Student: A lone phenylalanine stands out at this site, the only aromatic among leucines, isoleucines and many glutamates. It belongs to a phage tail assembly chaperone from Cystobacterineae, with this sequence: MSLSRGATALHSVTSDTAAQEHRMSNKHKLLAKNRKVAKTIEIDGVKVDIIKPTMGDRLSLIEQARQAGDMNEKNEPTGERGGARLLARIAVCVIHDSETKHPMFSVNDVDELLHESWLEEFAADLSEVFNVSAEKMRGK

The starting binder is a nanobody: QLQLVESGGGLVQAGGSMRLSCAASGTRRLVYGGWHRQAPGKQRELVAKIYLFLISYDDSVKGRFTISRDNTKNTVYLQMNSLKVEDTAVYYCAAPKSLYGKNLYWGQGTQVTVSS

A model of the two together, with the target as the first chain:
């Protein structure tokens, strides 16, 4: 860009560049993949955040459950073990450490989670973030 | 133990709407709920179910009925729109005896009558 051009030409070039940089900054903000915390609870003395799942989280959970045989093609759990593993997958999906803000568990923890009594105790809290209530949709 | 109490049934004209409620009492919170119905002379059939976040409907009610859950009230709902005479039945709420099991607790049922 030549600074020897008139003020109008310099203004135009500067304005176009600033607008382009602004659009790229806004694009990155909308692609930040930030997770929203629905609530914070305490499980066996540990504070955890329950995260609102994204559409991608929901699709990935369904695909993983089907591939593992925990859920059939009609989206039904495959017996008691499949249902329990599905609940554990929900815990992996939505539980973050409240202090570090990182996911608490990975898919490798699904089978271990089945042996924790708190999993069923908190099943309602874990599953509710997947629901789209009529009250929220109406804007109450 | 879990007790299920249905409410909201009654008489409605064809084309009308009605909402059924299933409140659970006891210490266990609902994460699974289903609605079944039994018309006179017919077997009890599944209408809609919600398991955690997964929802399914019988084909005869798709697009007309909506199941939902309110964890703060420990209640499952069935919103029924565009009701037909064929929807006349006793509607039963059901939930598994264990979170993952096939054995169900049943409510006492609520009558829904759709008049032409």
């Amino acid at each position: 860009m030549s600074l020897s051009r008139g003020a109008t030409a310099l203004h135009s070039v500067t304005s176009d560049t600033a607008a382009q940089e602004h659009r790229m900054s806004n694009k990155h903000k909308l692609l930040a993949k930030n997770r929203k915390v629905a609530k914070t609870i305490e499980i066996d003395g540990v504070k955890v955040d329950i995260i609102k799942p994204t559409m991608g989280d929901r699709l990935s959970l369904i695909e993983q459950a089907r591939q593992a045989g925990d859920m059939n093609e009609k989206n039904e759990p495959t017996g008691e073990r499949g249902g329990a593993r599905l609940l554990a997958r929900i815990a992996v999906c939505v539980i973050h450490d409240s202090e570090t803000k990182h996911p608490m568990f990975s898919v490798n923890d699904v089978d271990e989670l089945l042996h924790e009594s708190w999993l069923e105790e908190f099943a309602a809290d874990l599953s509710e973030v997947f629901n789209v209530s009529a009250e929220k949709m109406r804007g109450k | 133990q879990l007790q299920l109490v249905e409410s909201g049934g009654g008489l409605v004209q064809a084309g009308g709407s009605m909402r059924l409620s299933c409140a659970a009492s006891g210490t266990r919170r609902l994460v699974y709920g289903g609605w079944h119905r039994q018309a006179p002379g017919k077997q009890r059939e599944l209408v809609a179910k919600i398991y955690l976040f997964l929802i399914s409907y019988d084909d005869s009610v798709k697009g007309r009925f909506t199941i939902s859950r309110d964890n703060t009230k420990n209640t499952v709902y069935l919103q029924m729109n565009s009701l037909k005479v064929e929807d006349t039945a006793v509607y039963y709420c059901a939930a598994p005896k264990s979170l993952y099991g096939k054995n169900l607790y049943w409510g006492q049922g609520t009558q829904v009558t759709v008049s032409s």

How do they meet?

Tutor: Structures and binding changes alike come from computation, not from laboratory measurement. Numbering is sequential along each chain, with no antibody scheme. That phenylalanine, target F130, meets binder F53 in CDR2, while neighbouring L52 lies against target L86, L87, I90 and S127. Binder K49 forms a salt bridge with target E76. CDR1 rests near target A124, CDR3 reaches target E80 and E120, and framework residues R69 and N71 hydrogen-bond to target S127 and E128.

Student: What happens with R29→K, S56→N and Y100→S?

Tutor: Together they are predicted to improve binding, and this variant becomes the parent, the design that further edits build on. In CDR3, Y100 covered target E80, G83, A84 and L87, whereas serine touches G79 and E80. The pose shifts: binder L99 leaves target E120 for G83 and A84, and binder S98 hydrogen-bonds to target E80. Binder K29 lacks arginine's salt bridge to target D125, and N56 only grazes the target. Removing the ring may let CDR3 resettle, but no edit is isolated.

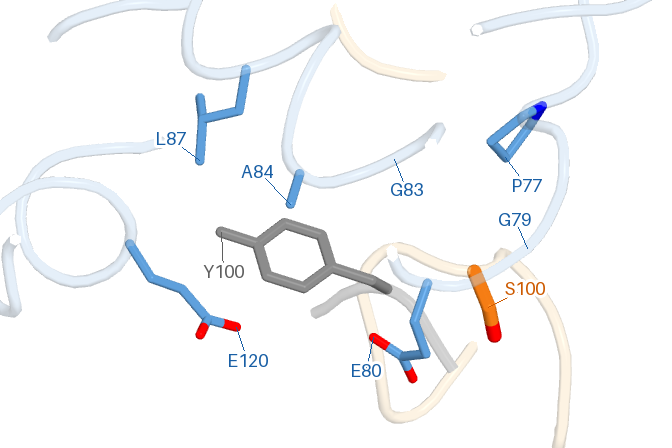
Y100→S near target E80, G83, A84 and L87, with the old side chain gray, the new one orange and target residues blue. These views use one predicted model apiece and draw its polar contacts as dashes; the text counts only contacts that most of the models share.

Student: And Y51→F, L99→V and K102→S?

Tutor: Predicted binding is about unchanged, so the parent stays. In CDR2, F51 keeps target P77 and adds G83. Binder V99 trades target G83 and A84 for L87 and E120. Binder S102 gains a backbone hydrogen bond to target E80, while binder S98 loses its bond there. Gains and losses may cancel.

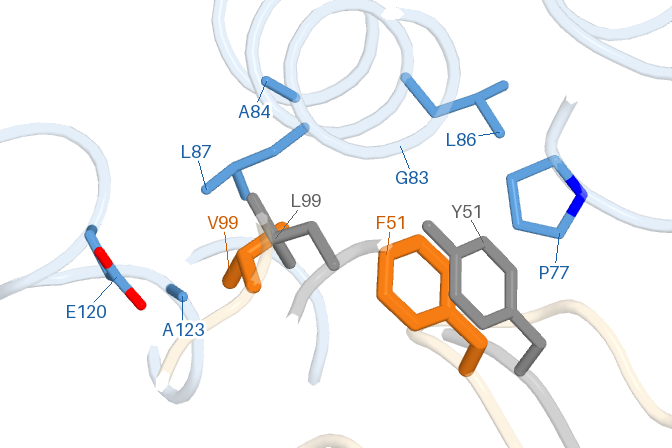
L99→V and Y51→F near target P77, G83, L87 and E120.

Student: What about L52→D alone?

Tutor: It is predicted to impair binding severely. The leucine packed against target L86, I90 and S127, and with aspartate no reliable pose emerges. Burying a carboxylate in that mostly nonpolar patch probably costs too much, since it must give up its surrounding water.

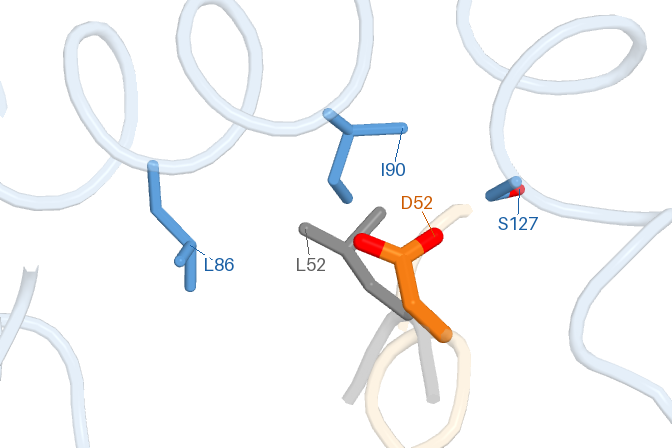
L52→D laid onto the parent's pose, beside target L86, I90 and S127.

Student: How does K49→G with L54→Y fare?

Tutor: This variant is expected to be a far weaker binder. In the parent, K49 pairs with target E76 and L54 rests on target M71 and N75. The variant cannot be placed with confidence. Glycine cannot form the salt bridge and tyrosine may crowd the target loop, so either could be responsible.

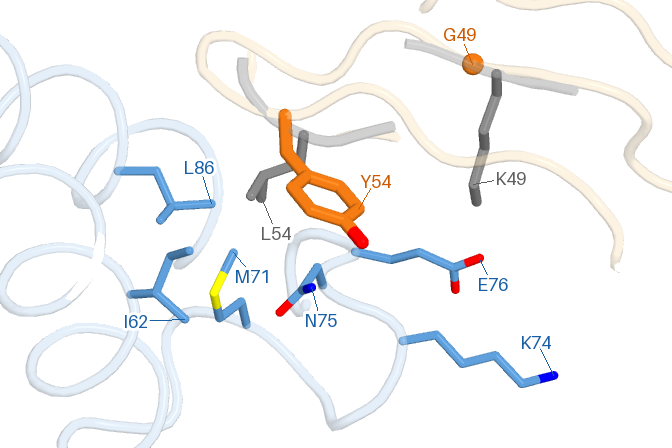
L54→Y and K49→G near target M71, N75 and E76.

Student: Suppose the edits are V31→L, L52→R and L54→E?

Tutor: They are expected to reduce affinity sharply. Binder V31 lay on target A123 and A124, but the new contacts are unknown because the pose is uncertain. Two packing leucines become charged, which fits position 52 needing a nonpolar side chain without proving it.

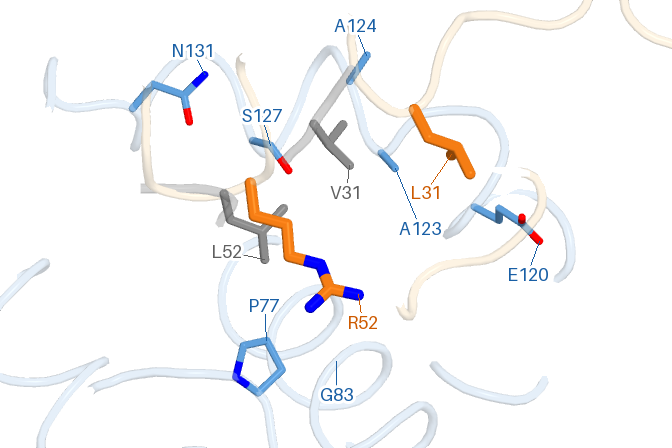
L52→R and V31→L near target A123, A124 and S127.

Student: What of F53→I, L54→N and P96→D?

Tutor: Expected affinity stays about level, and the parent is kept. Binder I53 retains target L61, I90 and F130, loses I62, and adds a backbone hydrogen bond to R58. Binder N54 gives up target M71 but hydrogen-bonds to the backbone of N75. Position 96 in CDR3 makes no steady contact either way. Another hydrophobic residue can apparently serve at 53, at least in this company.

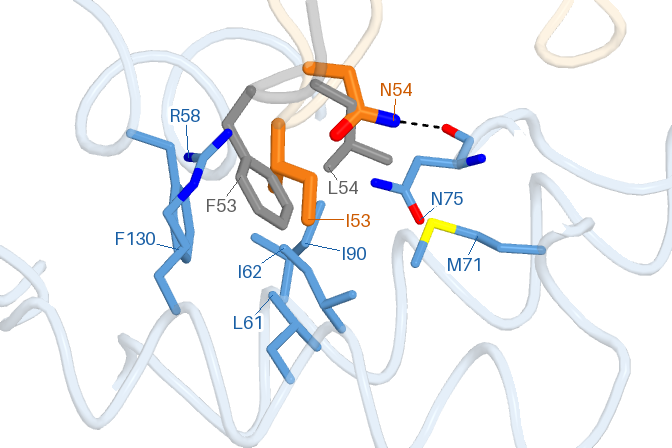
F53→I and L54→N near target R58, L61, N75, I90 and F130.

Student: And F53→N, L99→E and G101→Q?

Tutor: That set is expected to hurt badly, and it yields no trustworthy pose. Binder F53 sat in the hydrophobic patch around target F130, L99 lay on target G83 and A84, and G101 skimmed target P77. Polar replacements plausibly suit those surfaces poorly, though their effects can't be separated.

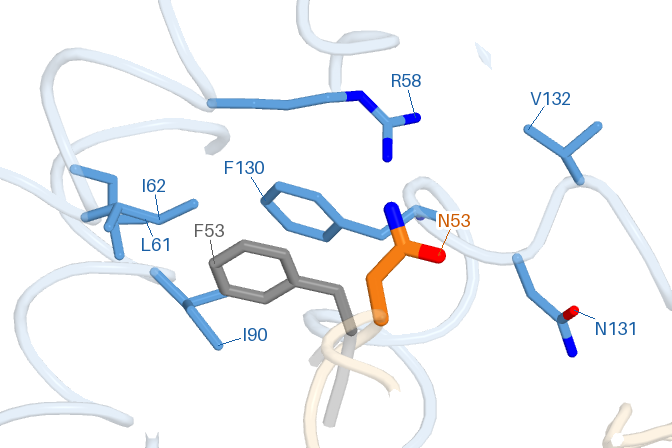
F53→N laid onto the parent's pose, near target L61, I62, I90 and F130.

Student: What do Y51→F, P96→T and K97→D do?

Tutor: They are expected to enhance affinity, giving a new parent. Without its hydroxyl, binder F51 adds target L86 to P77. In CDR3, T96 has no steady contact and D97 just brushes target E120. Binder K29 now pairs with target D125, and F53 gains target R58 and N131, while V31 loses its packing and S98 its hydrogen bond. Y51→F also appeared in a neutral variant, so it can't take sole credit.

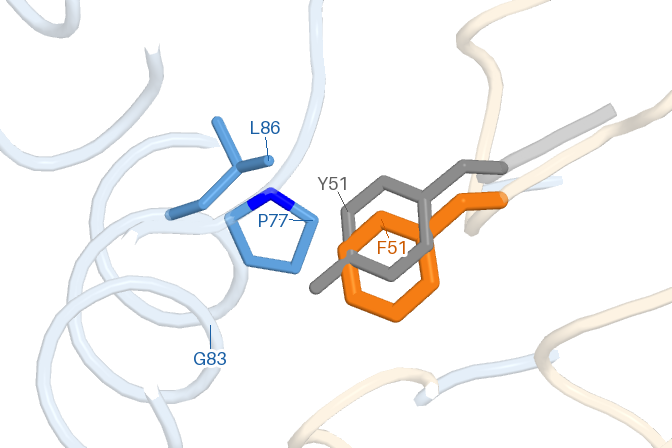
Y51→F beside target P77, G83 and L86.

Student: How about K49→I, L54→G and D97→Y?

Tutor: These are predicted to impair binding greatly. None of the new residues holds a steady contact, so the salt bridge to target E76 disappears, along with binder L54's packing on target I62 and N75. CDR2 probably loses its grip on the target loop.

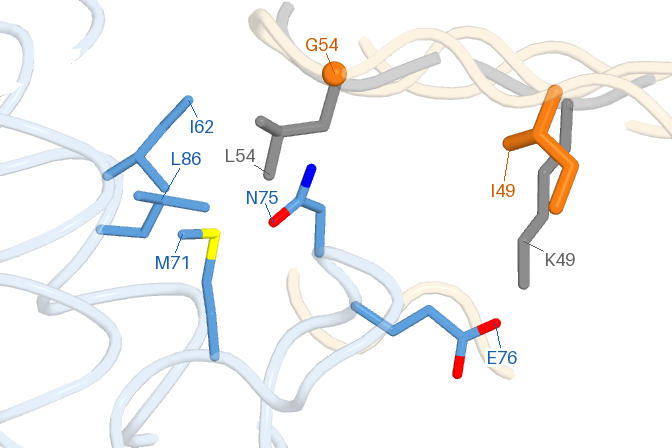
L54→G and K49→I near target I62, N75 and E76.

Student: And L99→V by itself?

Tutor: It is expected to help, and it is carried forward. The leucine touched target A84, L87 and E120; valine keeps the latter two and adds a backbone hydrogen bond to E120. Binder S98 also bonds to target E120, and binder K102 forms a salt bridge with target E80. The shorter side chain may seat CDR3 better. The earlier neutral variant with this edit also removed K102, which might have masked the benefit.

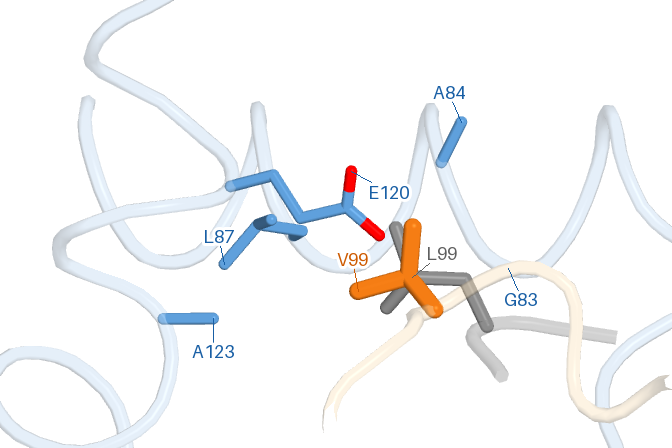
L99→V near target A84, L87 and E120.

Student: What does L30→V do in CDR1?

Tutor: The variant is expected to be a weaker binder and is set aside. Both side chains merely graze target A124, and binder V31 gains packing there. The contacts don't explain the decline.

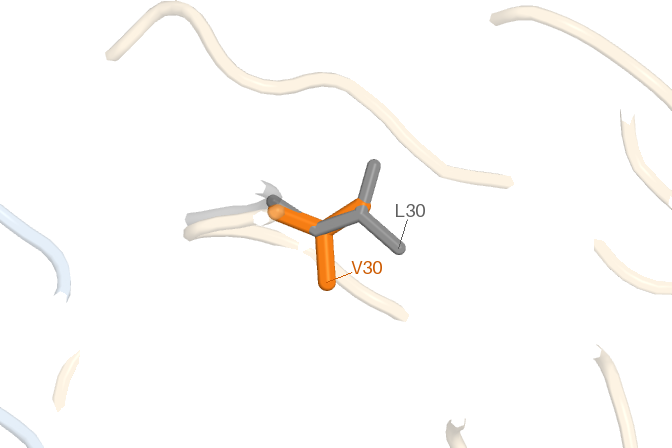
L30→V, with no target residue close enough to draw.

Student: What about D97→K with S100→P?

Tutor: The pair is expected to reduce affinity. Binder position 97 still only brushes target E120, proline loosens serine's contact with target E80, and binder S98 loses its bond to target E120. Proline may constrain CDR3 awkwardly, but the charge reversal could also matter.

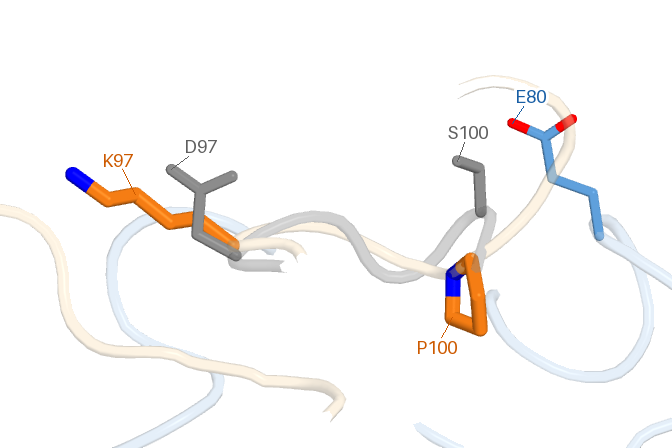
S100→P and D97→K with target E80.

Student: And L30→V together with G101→L?

Tutor: This combination is predicted to improve binding and becomes the parent. Binder V30 still grazes target A124, and L101 lightly touches target P77, where glycine had no steady contact. Binder R69 gains a hydrogen bond to target S127, and V99 adds target A84. Since L30→V alone was unfavorable in the same parent, the gain points to G101→L, perhaps acting through the shape of CDR3.

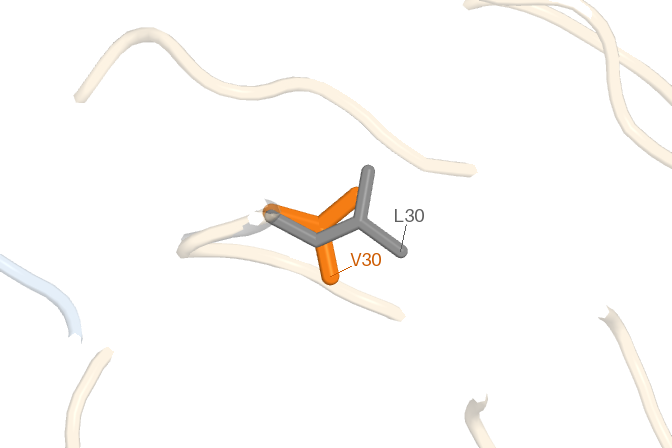
L30→V, with no target residue near enough to be shown.

Student: What happens with K49→H?

Tutor: That edit is expected to hurt. Lysine packed on target E76 and paired with its charge, while histidine hardly reaches it, probably because it is shorter and mostly neutral. Framework hydrogen bonds to target S127 and A124 also vanish.

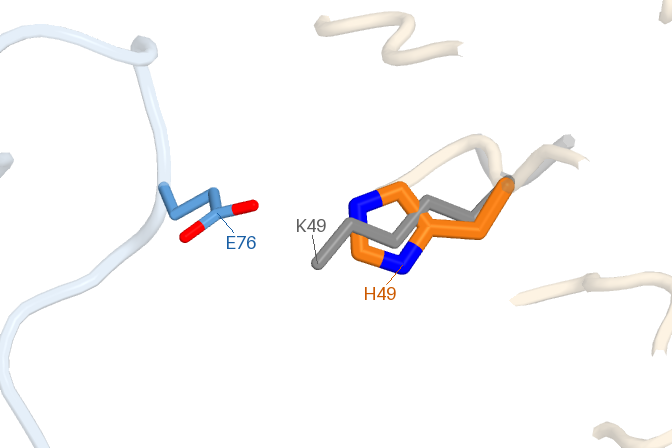
K49→H beside target E76.

Student: How do V31→W, V99→L and K102→M fare?

Tutor: A much weaker binder is expected. Binder W31 adds target A124 to A123, and L99 keeps the backbone bond to target E120 but loses L87. Uncharged M102 forfeits the salt bridge to target E80. That loss and the reversal of the favorable valine edit are plausible causes, though tryptophan's bulk may contribute.

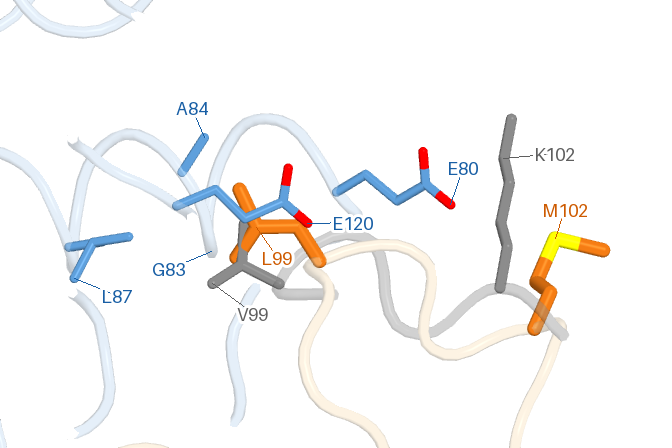
V99→L and K102→M near target E80, A84, L87 and E120.

Student: And I50→S, F53→L and K102→R?

Tutor: They are predicted to impair binding markedly. The pose shifts, and binder L53 keeps target R58 and F130 but loses L61, I62 and I90. Binder position 50 loses its faint touch on target N131. Since R102 preserves the salt bridge to target E80, suspicion falls mainly on the CDR2 edits.

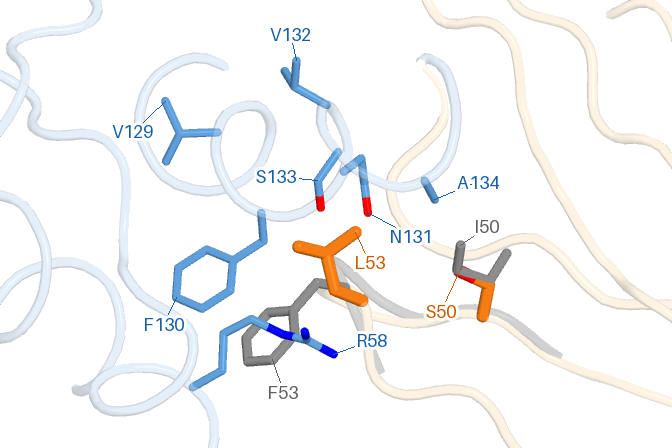
F53→L and I50→S, with the parent laid onto the new pose, near target R58, F130 and N131.

Student: What about L54→N with K102→S?

Tutor: They are expected to reduce affinity greatly, and no dependable pose is found. In the parent, L54 packs against target N75 and L86, and K102 pairs with target E80. Each edit appeared in a neutral variant before that salt bridge formed, so tolerance seems to depend on the surrounding design.

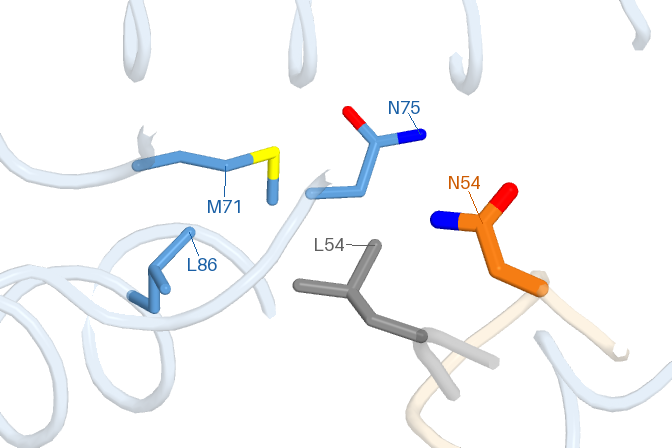
L54→N near target M71, N75 and L86.

Student: And V30→A, K49→D and N56→S?

Tutor: These are expected to hurt a great deal. All three positions lose contact, removing the salt bridge to target E76 and binder N56's hydrogen bond to the backbone of target K74. Aspartate may also repel target E76, although its effect isn't isolated.

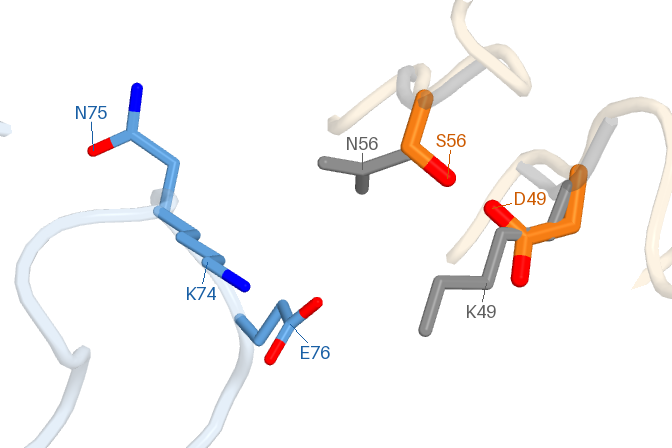
N56→S and K49→D near target K74, N75 and E76.

Student: Which design comes out best overall?

Tutor: The current parent, expected to be a far stronger binder than the start and modelled with a confident interface. It carries R29→K, L30→V, Y51→F, S56→N, P96→T, K97→D, L99→V, Y100→S and G101→L: QLQLVESGGGLVQAGGSMRLSCAASGTRKVVYGGWHRQAPGKQRELVAKIFLFLINYDDSVKGRFTISRDNTKNTVYLQMNSLKVEDTAVYYCAATDSVSLKNLYWGQGTQVTVSS

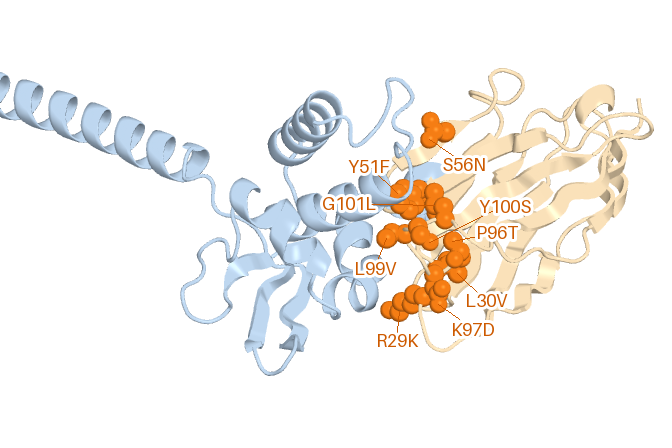
The whole final complex, with the target pale blue, the binder pale orange and side chains that differ from the start as orange spheres.

Student: So what does this target want from a binder?

Tutor: The predictions favor a hydrophobic CDR2 at the centre: F51 on target P77 and L86, L52 on target L86, L87 and I90, F53 against target L61, I62 and F130, and L54 beside target N75. Around it, they favor positive side chains facing the target's acids. The clearest case is binder K49 with target E76, followed by binder K102 with target E80. In CDR3 they prefer compact valine at 99 and leucine at 101, with serines at 98 and 100 lying against target glutamates.

They argue against charge at 52, and every variant that replaces K49 fares worse. Less certainly, because the edits came in groups, they discourage a polar residue at 53, glycine at 54, proline at 100, and removing the charge at 102 once it has a partner.